# Editing a minibinder against rubrerythrin

The target is a bacterial rubrerythrin: MFSKAAKQEGYEQIAEIFQITANQEKEHAKRFFRFLEGGMVEITAMYPAGKVGTTLENLKAAADGEYEEWQDLYPKFAAIAKEEGFNDIAVAFNMIAKAEVEHERRYRKLLLNLETDQVFKKATPVKWYCSNCGFIVESDHAPEKCPACLHPKAYFQLQSDNY

The starting binder is a 71-residue miniprotein: MNKELVEVKLKAKLNDDDDDLDYEVEVDGGFDDDVDFDFEPDFNDGESVFDYLLYLIFLKIMRFARLSDHN

Predicted starting complex, target first:
């Protein structure tokens, strides 16, 4: 939902980051399932009806949700699990909380970029990378269109060497 | 509209064969029974740890559905 809204608003990198983070949350759910004896679970709970807003609103909602979980929920559950002798579960709660801290940090950084008009513009010249075809240009702003593959500005992000 | 609470019924299973989650979500029970409200953890005994696991599974699956562009 949030990933699709980000794509529709012209934020391909933010859409990808929502999807990557969604997959990481699913992996945490699977980790919790493995502490159960398997089978079908049925859970009824109250949940915020929150609709899909703008990507700015969605980033804020996502960041606030991550904060509330790692700051309060996980430490509380970990302490109780440890006190009751479920040490492996307590460790899992504490380690997954560390991942949620990083999830919040990435959302707040993207939110700041939107709030300050720095998704496609920076204060100084930087390398812009087209995520569709790999074209690179150095400028203080992303091109309106990739000169190599003609894909729109939505596909530009900062060049990064994360290898 | 934002921040309103709705009742959600989640059915979920971890399929070990493909290491994937199968889940179904029903929103707003819309039915007149003697509704017990939201699931809340009980912090007083060992059963509460497994209630925490269930609650976290619920939150994670709901977050996955909201963030993802699939479903």
């Amino acid at each position: 939902m949030f990933s699709k809204a980000a794509k529709q608003e012209g934020y391909e990198q933010i859409a990808e980051i929502f999807q990557i983070t969604a997959n990481q949350e699913k992996e945490h759910a699977k980790r919790f399932f493995r502490f159960l004896e398997g089978g079908m679970v049925e859970i009824t709970a109250m949940y915020p009806a929150g609709k899909v807003g703008t990507t700015l609103e969605n980033l804020k909602a996502a960041a606030d949700g991550e904060y509330e979980e790692w700051q309060d929920l996980y430490p509380k559950f970990a302490a109780i699990a440890k006190e009751e002798g479920f040490n492996d579960i307590a460790v899992a709660f504490n380690m997954i909380a560390k991942a949620e801290v990083e999830h919040e940090r990435r959302y707040r950084k993207l939110l700041l970029n939107l709030e300050t008009d720095q998704v496609f513009k920076k204060a100084t010249p930087v390398k812009w990378y087209c995520s569709n075809c790999g074209f690179i240009v150095e400028s203080d702003h992303a091109p309106e269109k990739c000169p190599a593959c003609l894909h729109p500005k939505a596909y530009f992000q900062l060049q990064s060497d994360n290898y | 509209m934002n921040k309103e609470l709705v009742e959600v019924k989640l059915k979920a299973k971890l399929n070990d064969d493909d290491d994937d989650l199968d889940y179904e979500v029903e929103v707003d029970g819309g039915f007149d029974d003697d509704v017990d409200f939201d699931f809340e953890p009980d912090f007083n005994d060992g059963e509460s740890v497994f209630d925490y696991l269930l609650y976290l599974i619920f939150l994670k699956i709901m977050r996955f559905a909201r963030l993802s562009d699939h479903n």

The site has two parts. One is an exposed target strand running from Met40 to Pro48, which pairs backbone to backbone with the binder's first strand. The other is a helical surface where the binder's helix lies against hydrophobic target residues, including Phe32, Phe33, Leu36 and Phe77, and an acidic cluster of Glu25, Glu66, Glu69 and Glu100.

Every structure and change in binding described here is computed, not measured. Each mutant makes its replacements in the current lead, the best binder so far, and is compared with it.

## Ile57Thr and Phe58Trp

What do Ile57Thr and Phe58Trp do to the binder's affinity?

Prediction: Affinity decreases sharply.

In the binder's helix, Ile57 rests against target Phe32, Phe33 and Leu36. The smaller, more polar threonine reaches only Phe33. Next door, Trp58 keeps the phenylalanine's contacts with target Ile43, Ala45 and Tyr47 and adds Met46. Poorer hydrophobic packing at 57 is a plausible cause, though the bulkier ring at 58 may also fit badly.

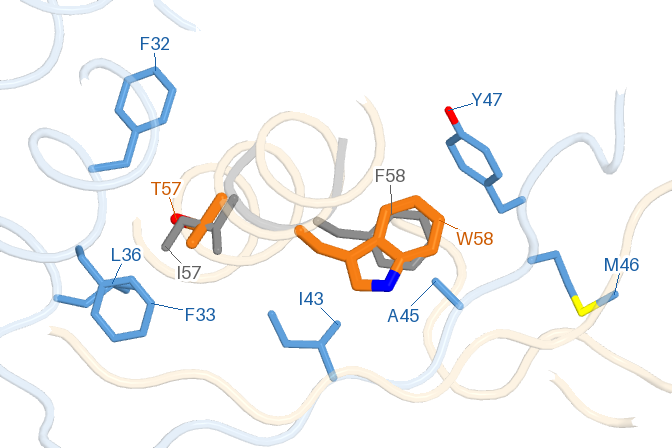
Ile57Thr and Phe58Trp near target Phe32, Phe33, Leu36 and Tyr47, with old side chains in gray, new ones in orange and target residues in blue. Each close-up shows one of several predicted models, with close polar atoms joined by dashes; the description keeps to bonds found in a majority of the models.

## Leu21Tyr and Met62Phe

If we introduce Leu21Tyr and Met62Phe, should we expect the binder to improve?

Prediction: No, expect a steep decline.

Leu21, on the binder's second strand, lies against target Lys26, Lys30 and Phe33, and tyrosine adds Ala29. However, nearby binder Asp19 loses its salt bridges to target Lys30 and Arg34. In the helix, Phe62 fails to keep methionine's contact with target Tyr47. Either rigid ring may be awkward where a more adaptable aliphatic chain fits.

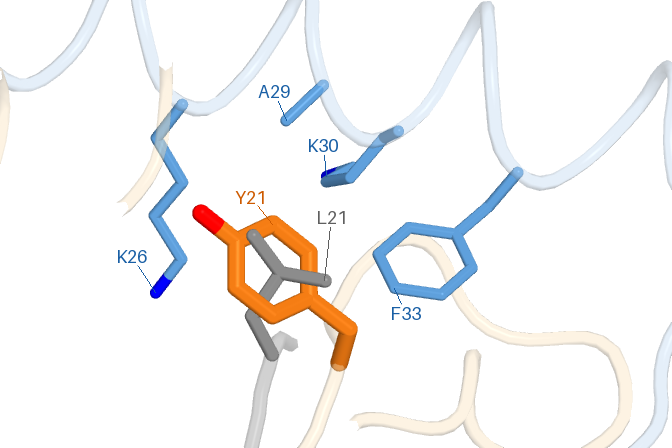
Leu21Tyr beside target Lys26, Ala29, Lys30 and Phe33.

## Phe58Asp and Met62Glu

Could Phe58Asp and Met62Glu boost binding?

Prediction: No, they likely reduce it a great deal.

Both helix positions face target Tyr47. Asp58 hydrogen bonds to that tyrosine but lets go of target Ala45, while Glu62 keeps its contact. Binder Leu59 also loses touch with Tyr47. Putting carboxylates into a hydrophobic patch probably costs more in lost hydration than the new hydrogen bond repays.

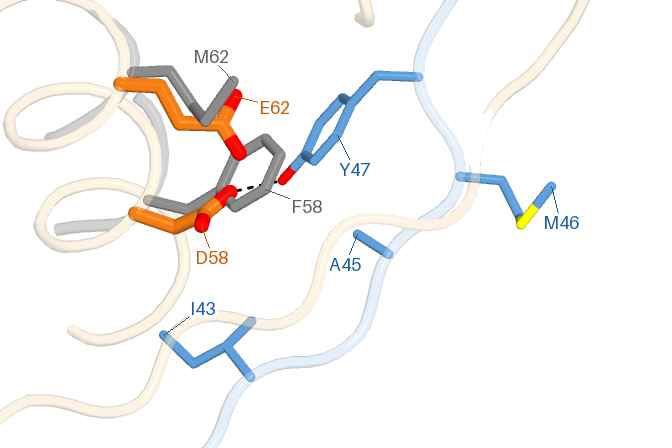
Phe58Asp and Met62Glu with target Ile43, Ala45, Met46 and Tyr47.

## Lys11Arg and Phe50Ile

Would Lys11Arg and Phe50Ile make the binder better?

Prediction: Probably not; it looks unchanged.

On the binder's first strand, Arg11 adds a salt bridge to target Glu42, which lysine already touches. Near the start of the helix, Ile50 gives up the phenylalanine's contact with target Phe86 and only grazes Leu36. A small gain may offset a small loss, or neither may matter much.

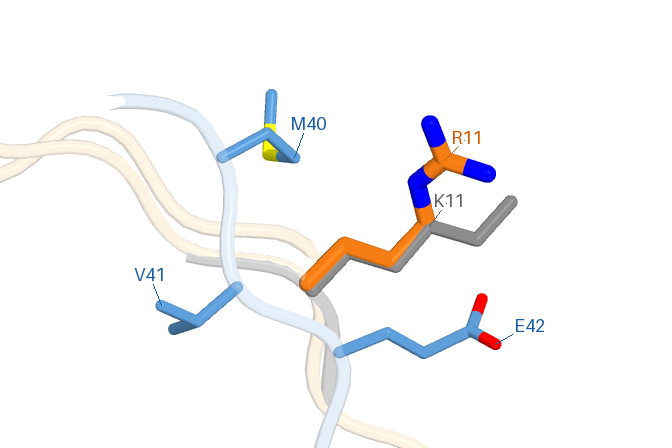
Lys11Arg alongside target Met40, Val41 and Glu42.

## Lys9Arg and Arg63Lys

So if I introduce Lys9Arg and Arg63Lys, does binding go down?

Prediction: No, it holds steady.

Binder Arg63 points from the helix into the target's acidic cluster. Lysine preserves the salt bridges to Glu25, Glu66, Glu69 and Glu100, while dropping a hydrogen bond to the target Gly65 backbone. On the strand, Arg9 trades lysine's contact with target Thr44 for glancing ones. Both replacements conserve charge and alter the interface only modestly.

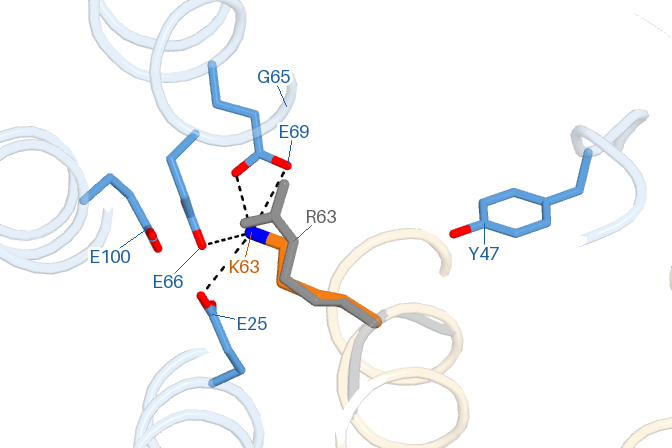
Arg63Lys among target Glu25, Glu66, Glu69 and Glu100.

## Lys3Leu and Phe64Tyr

Is the mutant with Lys3Leu and Phe64Tyr a stronger or weaker binder than the current lead?

Prediction: Neither; it is about on par.

Lys3, in the binder's N-terminal tail, has no lasting contact, whereas leucine settles against target Pro48 and Gly50. In the helix, Tyr64 meets target Ala22 and Lys26 just as phenylalanine does. The hydroxyl finds no partner, and a contact from a presumably mobile tail may be worth little.

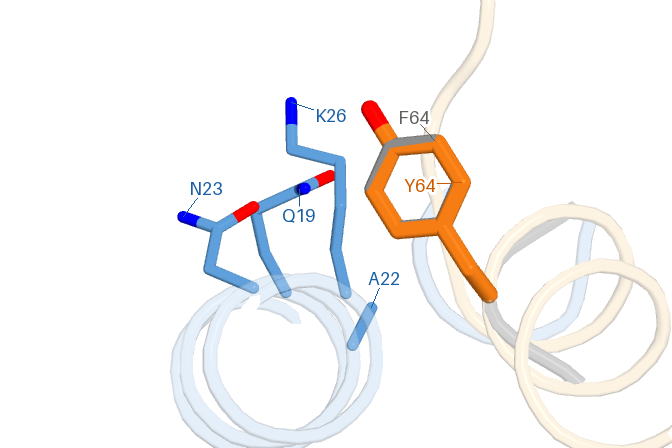
Phe64Tyr near target Gln19, Ala22, Asn23 and Lys26.

## Gly46Tyr and Arg63Ile

How do Gly46Tyr and Arg63Ile affect affinity?

Prediction: They have no discernible effect.

Binder position 46 sits in a loop and makes no stable target contact as either residue. Ile63 still touches target Glu25 but loses all the arginine's salt bridges. Those may be worth less than they look, since charges must shed water to pair up, and binder Lys60 still serves the same acidic cluster.

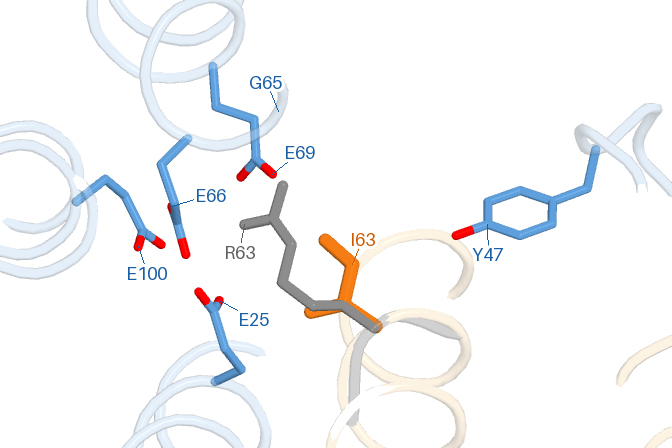
Arg63Ile facing target Glu25, Glu66, Glu69 and Glu100.

## Ala12Glu and Leu53Met

Should we expect an improvement from Ala12Glu and Leu53Met?

Prediction: No, expect a severe decline.

In the current lead, Ala12 tucks against target Phe33 while its backbone pairs with Val41. Leu53, in the helix, nestles among target Phe32, Phe35, Leu36, Ile89 and Phe93. The mutant cannot be placed reliably on the target, so its contacts are unknown. A large, charged glutamate in alanine's hydrophobic spot seems the likelier problem, but methionine could also disturb the leucine's pocket.

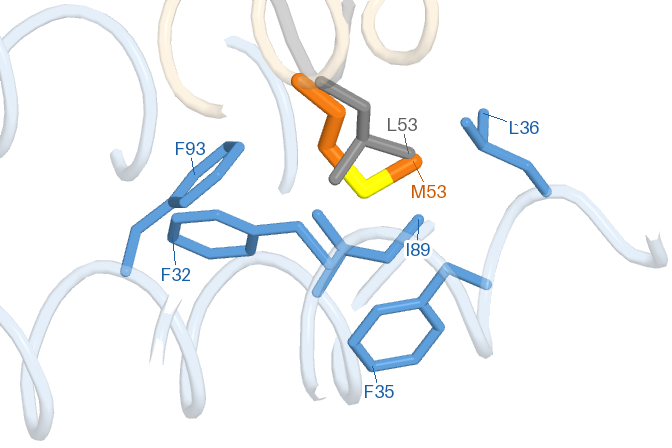
Leu53Met with target Phe32, Phe35, Leu36, Ile89 and Phe93.

## Lys3Met and Phe39Leu

Could Lys3Met and Phe39Leu strengthen the interaction?

Prediction: No, binding likely stays level.

Met3 gives the binder's tail a contact with target Pro48, while Leu39, in a loop, loses the phenylalanine's contact with target Ala45. Both appear to be peripheral touches that carry little weight.

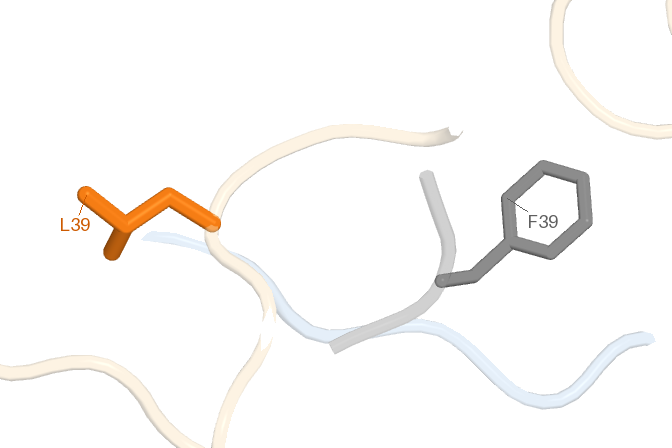
Phe39Leu, with the old binder laid onto the new pose and no target residue close enough to draw.

## Phe39Leu and Arg63Leu

Would pairing Phe39Leu with Arg63Leu make a better binder?

Prediction: Probably not; it looks much the same.

Leu39 again falls short of target Ala45. Leu63 behaves like isoleucine, staying against target Glu25 without any salt bridges. With lysine, isoleucine and leucine all accommodated, binder position 63 seems to need neither arginine nor a charge.

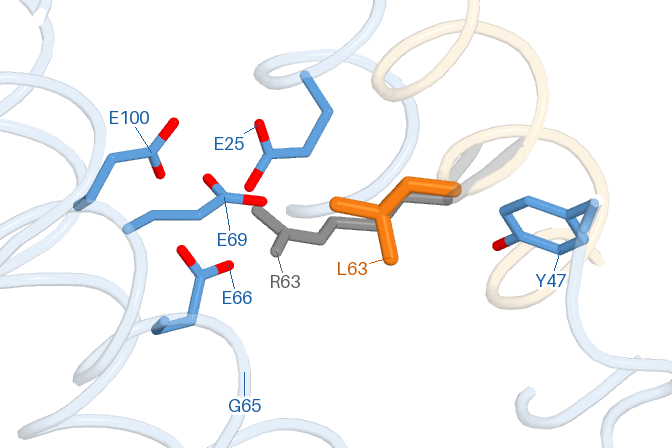
Arg63Leu next to target Glu25, Glu66, Glu69 and Glu100.

## Val8Leu and Ser68Arg

If I make Val8Leu and Ser68Arg, does binding drop?

Prediction: No, it stays where it is.

On the strand, Leu8 keeps its backbone hydrogen bond to target Ala45 and extends to Tyr47. In the C-terminal tail, Arg68 loses serine's hydrogen bond to target Gln19 but keeps the backbone link to target Met1. The surviving backbone bonds may explain why these side chains can vary.

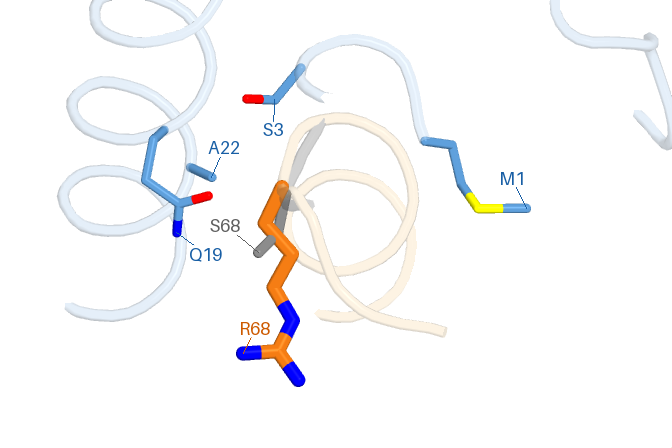
Ser68Arg near target Met1, Ser3, Gln19 and Ala22.

## Val49Thr and Arg63Lys

Do Val49Thr and Arg63Lys give a stronger or weaker binder than the current lead?

Prediction: Stronger.

Val49 begins the binder's helix, against target Ala81, Glu84, Phe86 and Ile89. Threonine has nearly the same shape and keeps the hydrophobic contacts, while hydrogen bonding to Glu84 through both side chain and backbone. That suits a spot where a greasy patch meets a charge. Lys63 retains the salt bridges to the acidic cluster.

Since Arg63Lys makes no difference alongside Lys9Arg, threonine is the likelier source of the gain, though it is never tested alone. Both replacements carry forward into the new current lead.

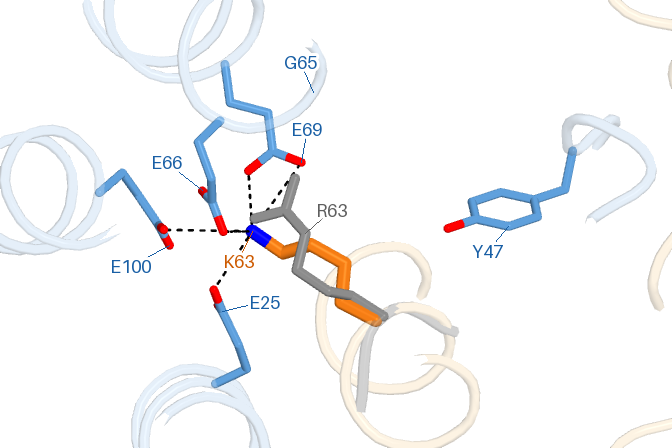
Arg63Lys with target Glu25, Gly65, Glu66, Glu69 and Glu100.

## Phe37Leu and Asp69Ser

What effect do Phe37Leu and Asp69Ser have on affinity?

Prediction: None that can be discerned.

Binder loop residue 37 goes from no lasting contact to brushing target Met46. In the tail, Ser69 gives up aspartate's salt bridge to target Lys7 and its contact with Lys4, but adds a side-chain hydrogen bond to Gln19. One polar interaction appears to stand in for another.

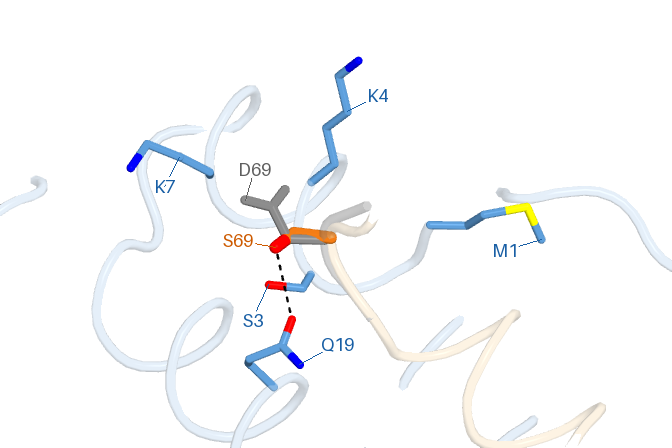
Asp69Ser close to target Lys4, Lys7 and Gln19.

## Phe37Tyr and Phe50Gln

If we introduce Phe37Tyr and Phe50Gln, should the binder improve?

Prediction: No, expect no meaningful change.

Tyr37 stays clear of the target. Gln50 abandons the phenylalanine's packing against target Phe86 and Ile89 and only skims Leu36. Together with the isoleucine mutant, this suggests that binder position 50 lies on a forgiving rim of the hydrophobic patch.

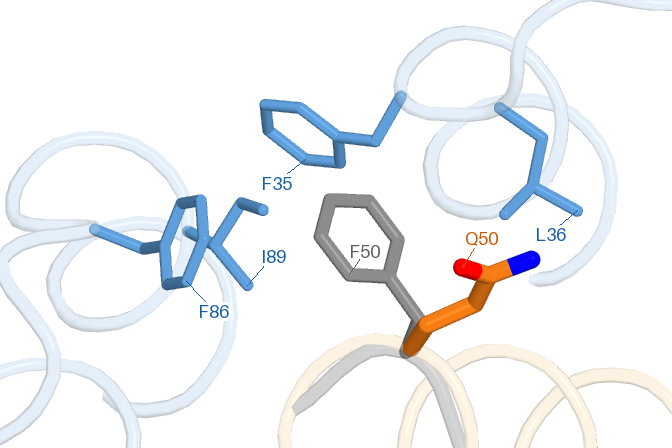
Phe50Gln with target Phe35, Leu36, Phe86 and Ile89.

## Val6Met and Ser48Asn

Could Val6Met and Ser48Asn tighten binding?

Prediction: No, it likely remains level.

On the strand, Met6 keeps the backbone bond to target Tyr47 and the contact with Ala49, and now also leans on the tyrosine. Just before the helix, Asn48 bonds to target Glu84 through its side chain, where serine uses its backbone. The same partners stay engaged, which may be why little changes.

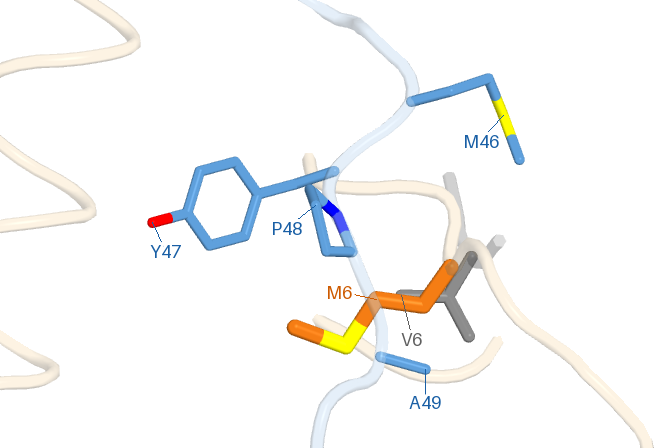
Val6Met beside target Met46, Tyr47, Pro48 and Ala49.

## Leu14Phe and Asp16Ile

Would Leu14Phe and Asp16Ile make the binder better?

Prediction: Probably, yes.

At the end of the binder's first strand, Phe14 keeps leucine's contacts with target Lys30, Phe33 and Arg34, reaches Gly38, and forms a backbone hydrogen bond with Gly39. In the following loop, Asp16 has no stable contact, but isoleucine lies against target Arg34, Glu37 and Gly38.

Together they extend the interface over the end of a target helix, where glycine and the carbon stems of charged side chains offer surface to hydrophobic groups. Their shares of the gain cannot be separated, and both join the current lead.

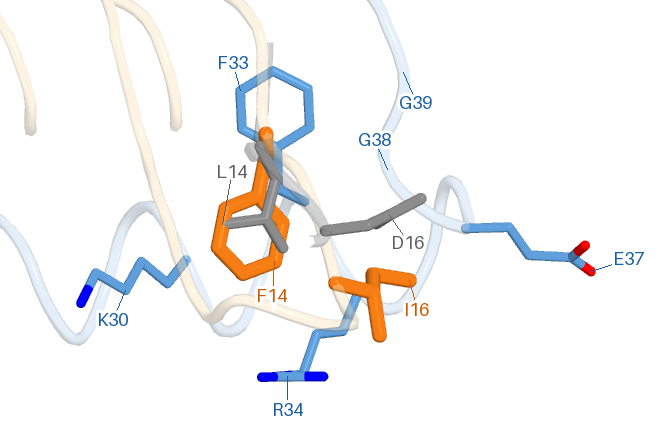
Leu14Phe and Asp16Ile against target Lys30, Phe33, Arg34, Glu37, Gly38 and Gly39.

## Lys3Tyr and Asp19Gly

So if I introduce Lys3Tyr and Asp19Gly, does binding go down?

Prediction: Yes, it drops steeply.

Tyr3, in the tail, merely grazes target Glu57. On the second strand, Gly19 keeps a backbone hydrogen bond to target Lys30 but loses aspartate's salt bridges to Lys30 and Arg34. Binder Phe14 and Ile16 also slip off Arg34. Since position 3 tolerates leucine and methionine, glycine is the main suspect: it removes a complementary charge and may loosen this end of the binder.

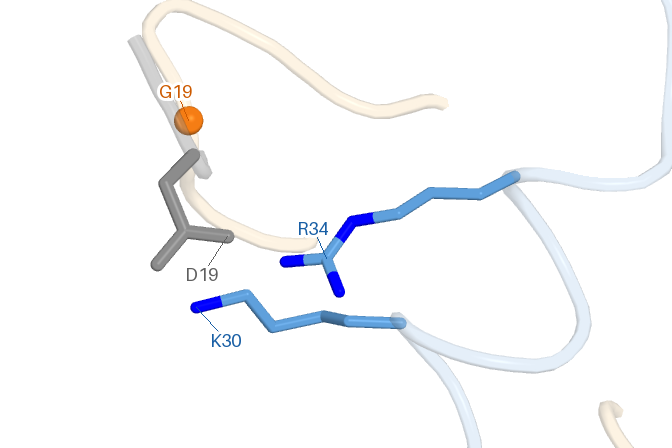
Asp19Gly opposite target Lys30 and Arg34.

## What this target wants from a binder

The best design carries Leu14Phe, Asp16Ile, Val49Thr and Arg63Lys. Its interface is modelled with confidence, and it is predicted to bind far better than the starting binder.

Its sequence is: MNKELVEVKLKAKFNIDDDDLDYEVEVDGGFDDDVDFDFEPDFNDGESTFDYLLYLIFLKIMKFARLSDHN

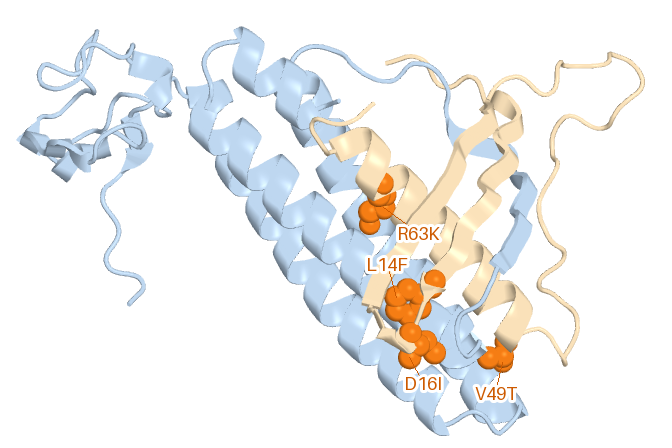
The final complex, with the target in pale blue, the binder in pale orange and side chains that differ from the start as orange spheres.

The predictions favor a binder strand paired with the target's exposed strand, beside a helix with a hydrophobic face. Because the replacements come in pairs, preferences at single positions remain inferences. In the binder, they point to a small Ala12 against target Phe33, aliphatic Leu21, Leu53, Ile57 and Met62, and aromatic Phe58. Mutants that bring acids, a polar group or bigger rings into this core fare much worse.

Around the core, the predictions favor binder Thr49 at target Glu84, hydrophobic Phe14 and Ile16 near target Arg34 and Gly38, and acidic Asp19 facing target Lys30 and Arg34. Both mutants that lose Asp19's salt bridges do badly, so those look worth protecting. Binder Lys60 stays in the target's acidic cluster but is never varied.

Binder positions 37, 39, 50 and 63 tolerate the replacements tried, and extra contacts from the tail bring no predicted gain. The models favor keeping the core's shape, keeping acids out of it, and matching the chemistry at its edges.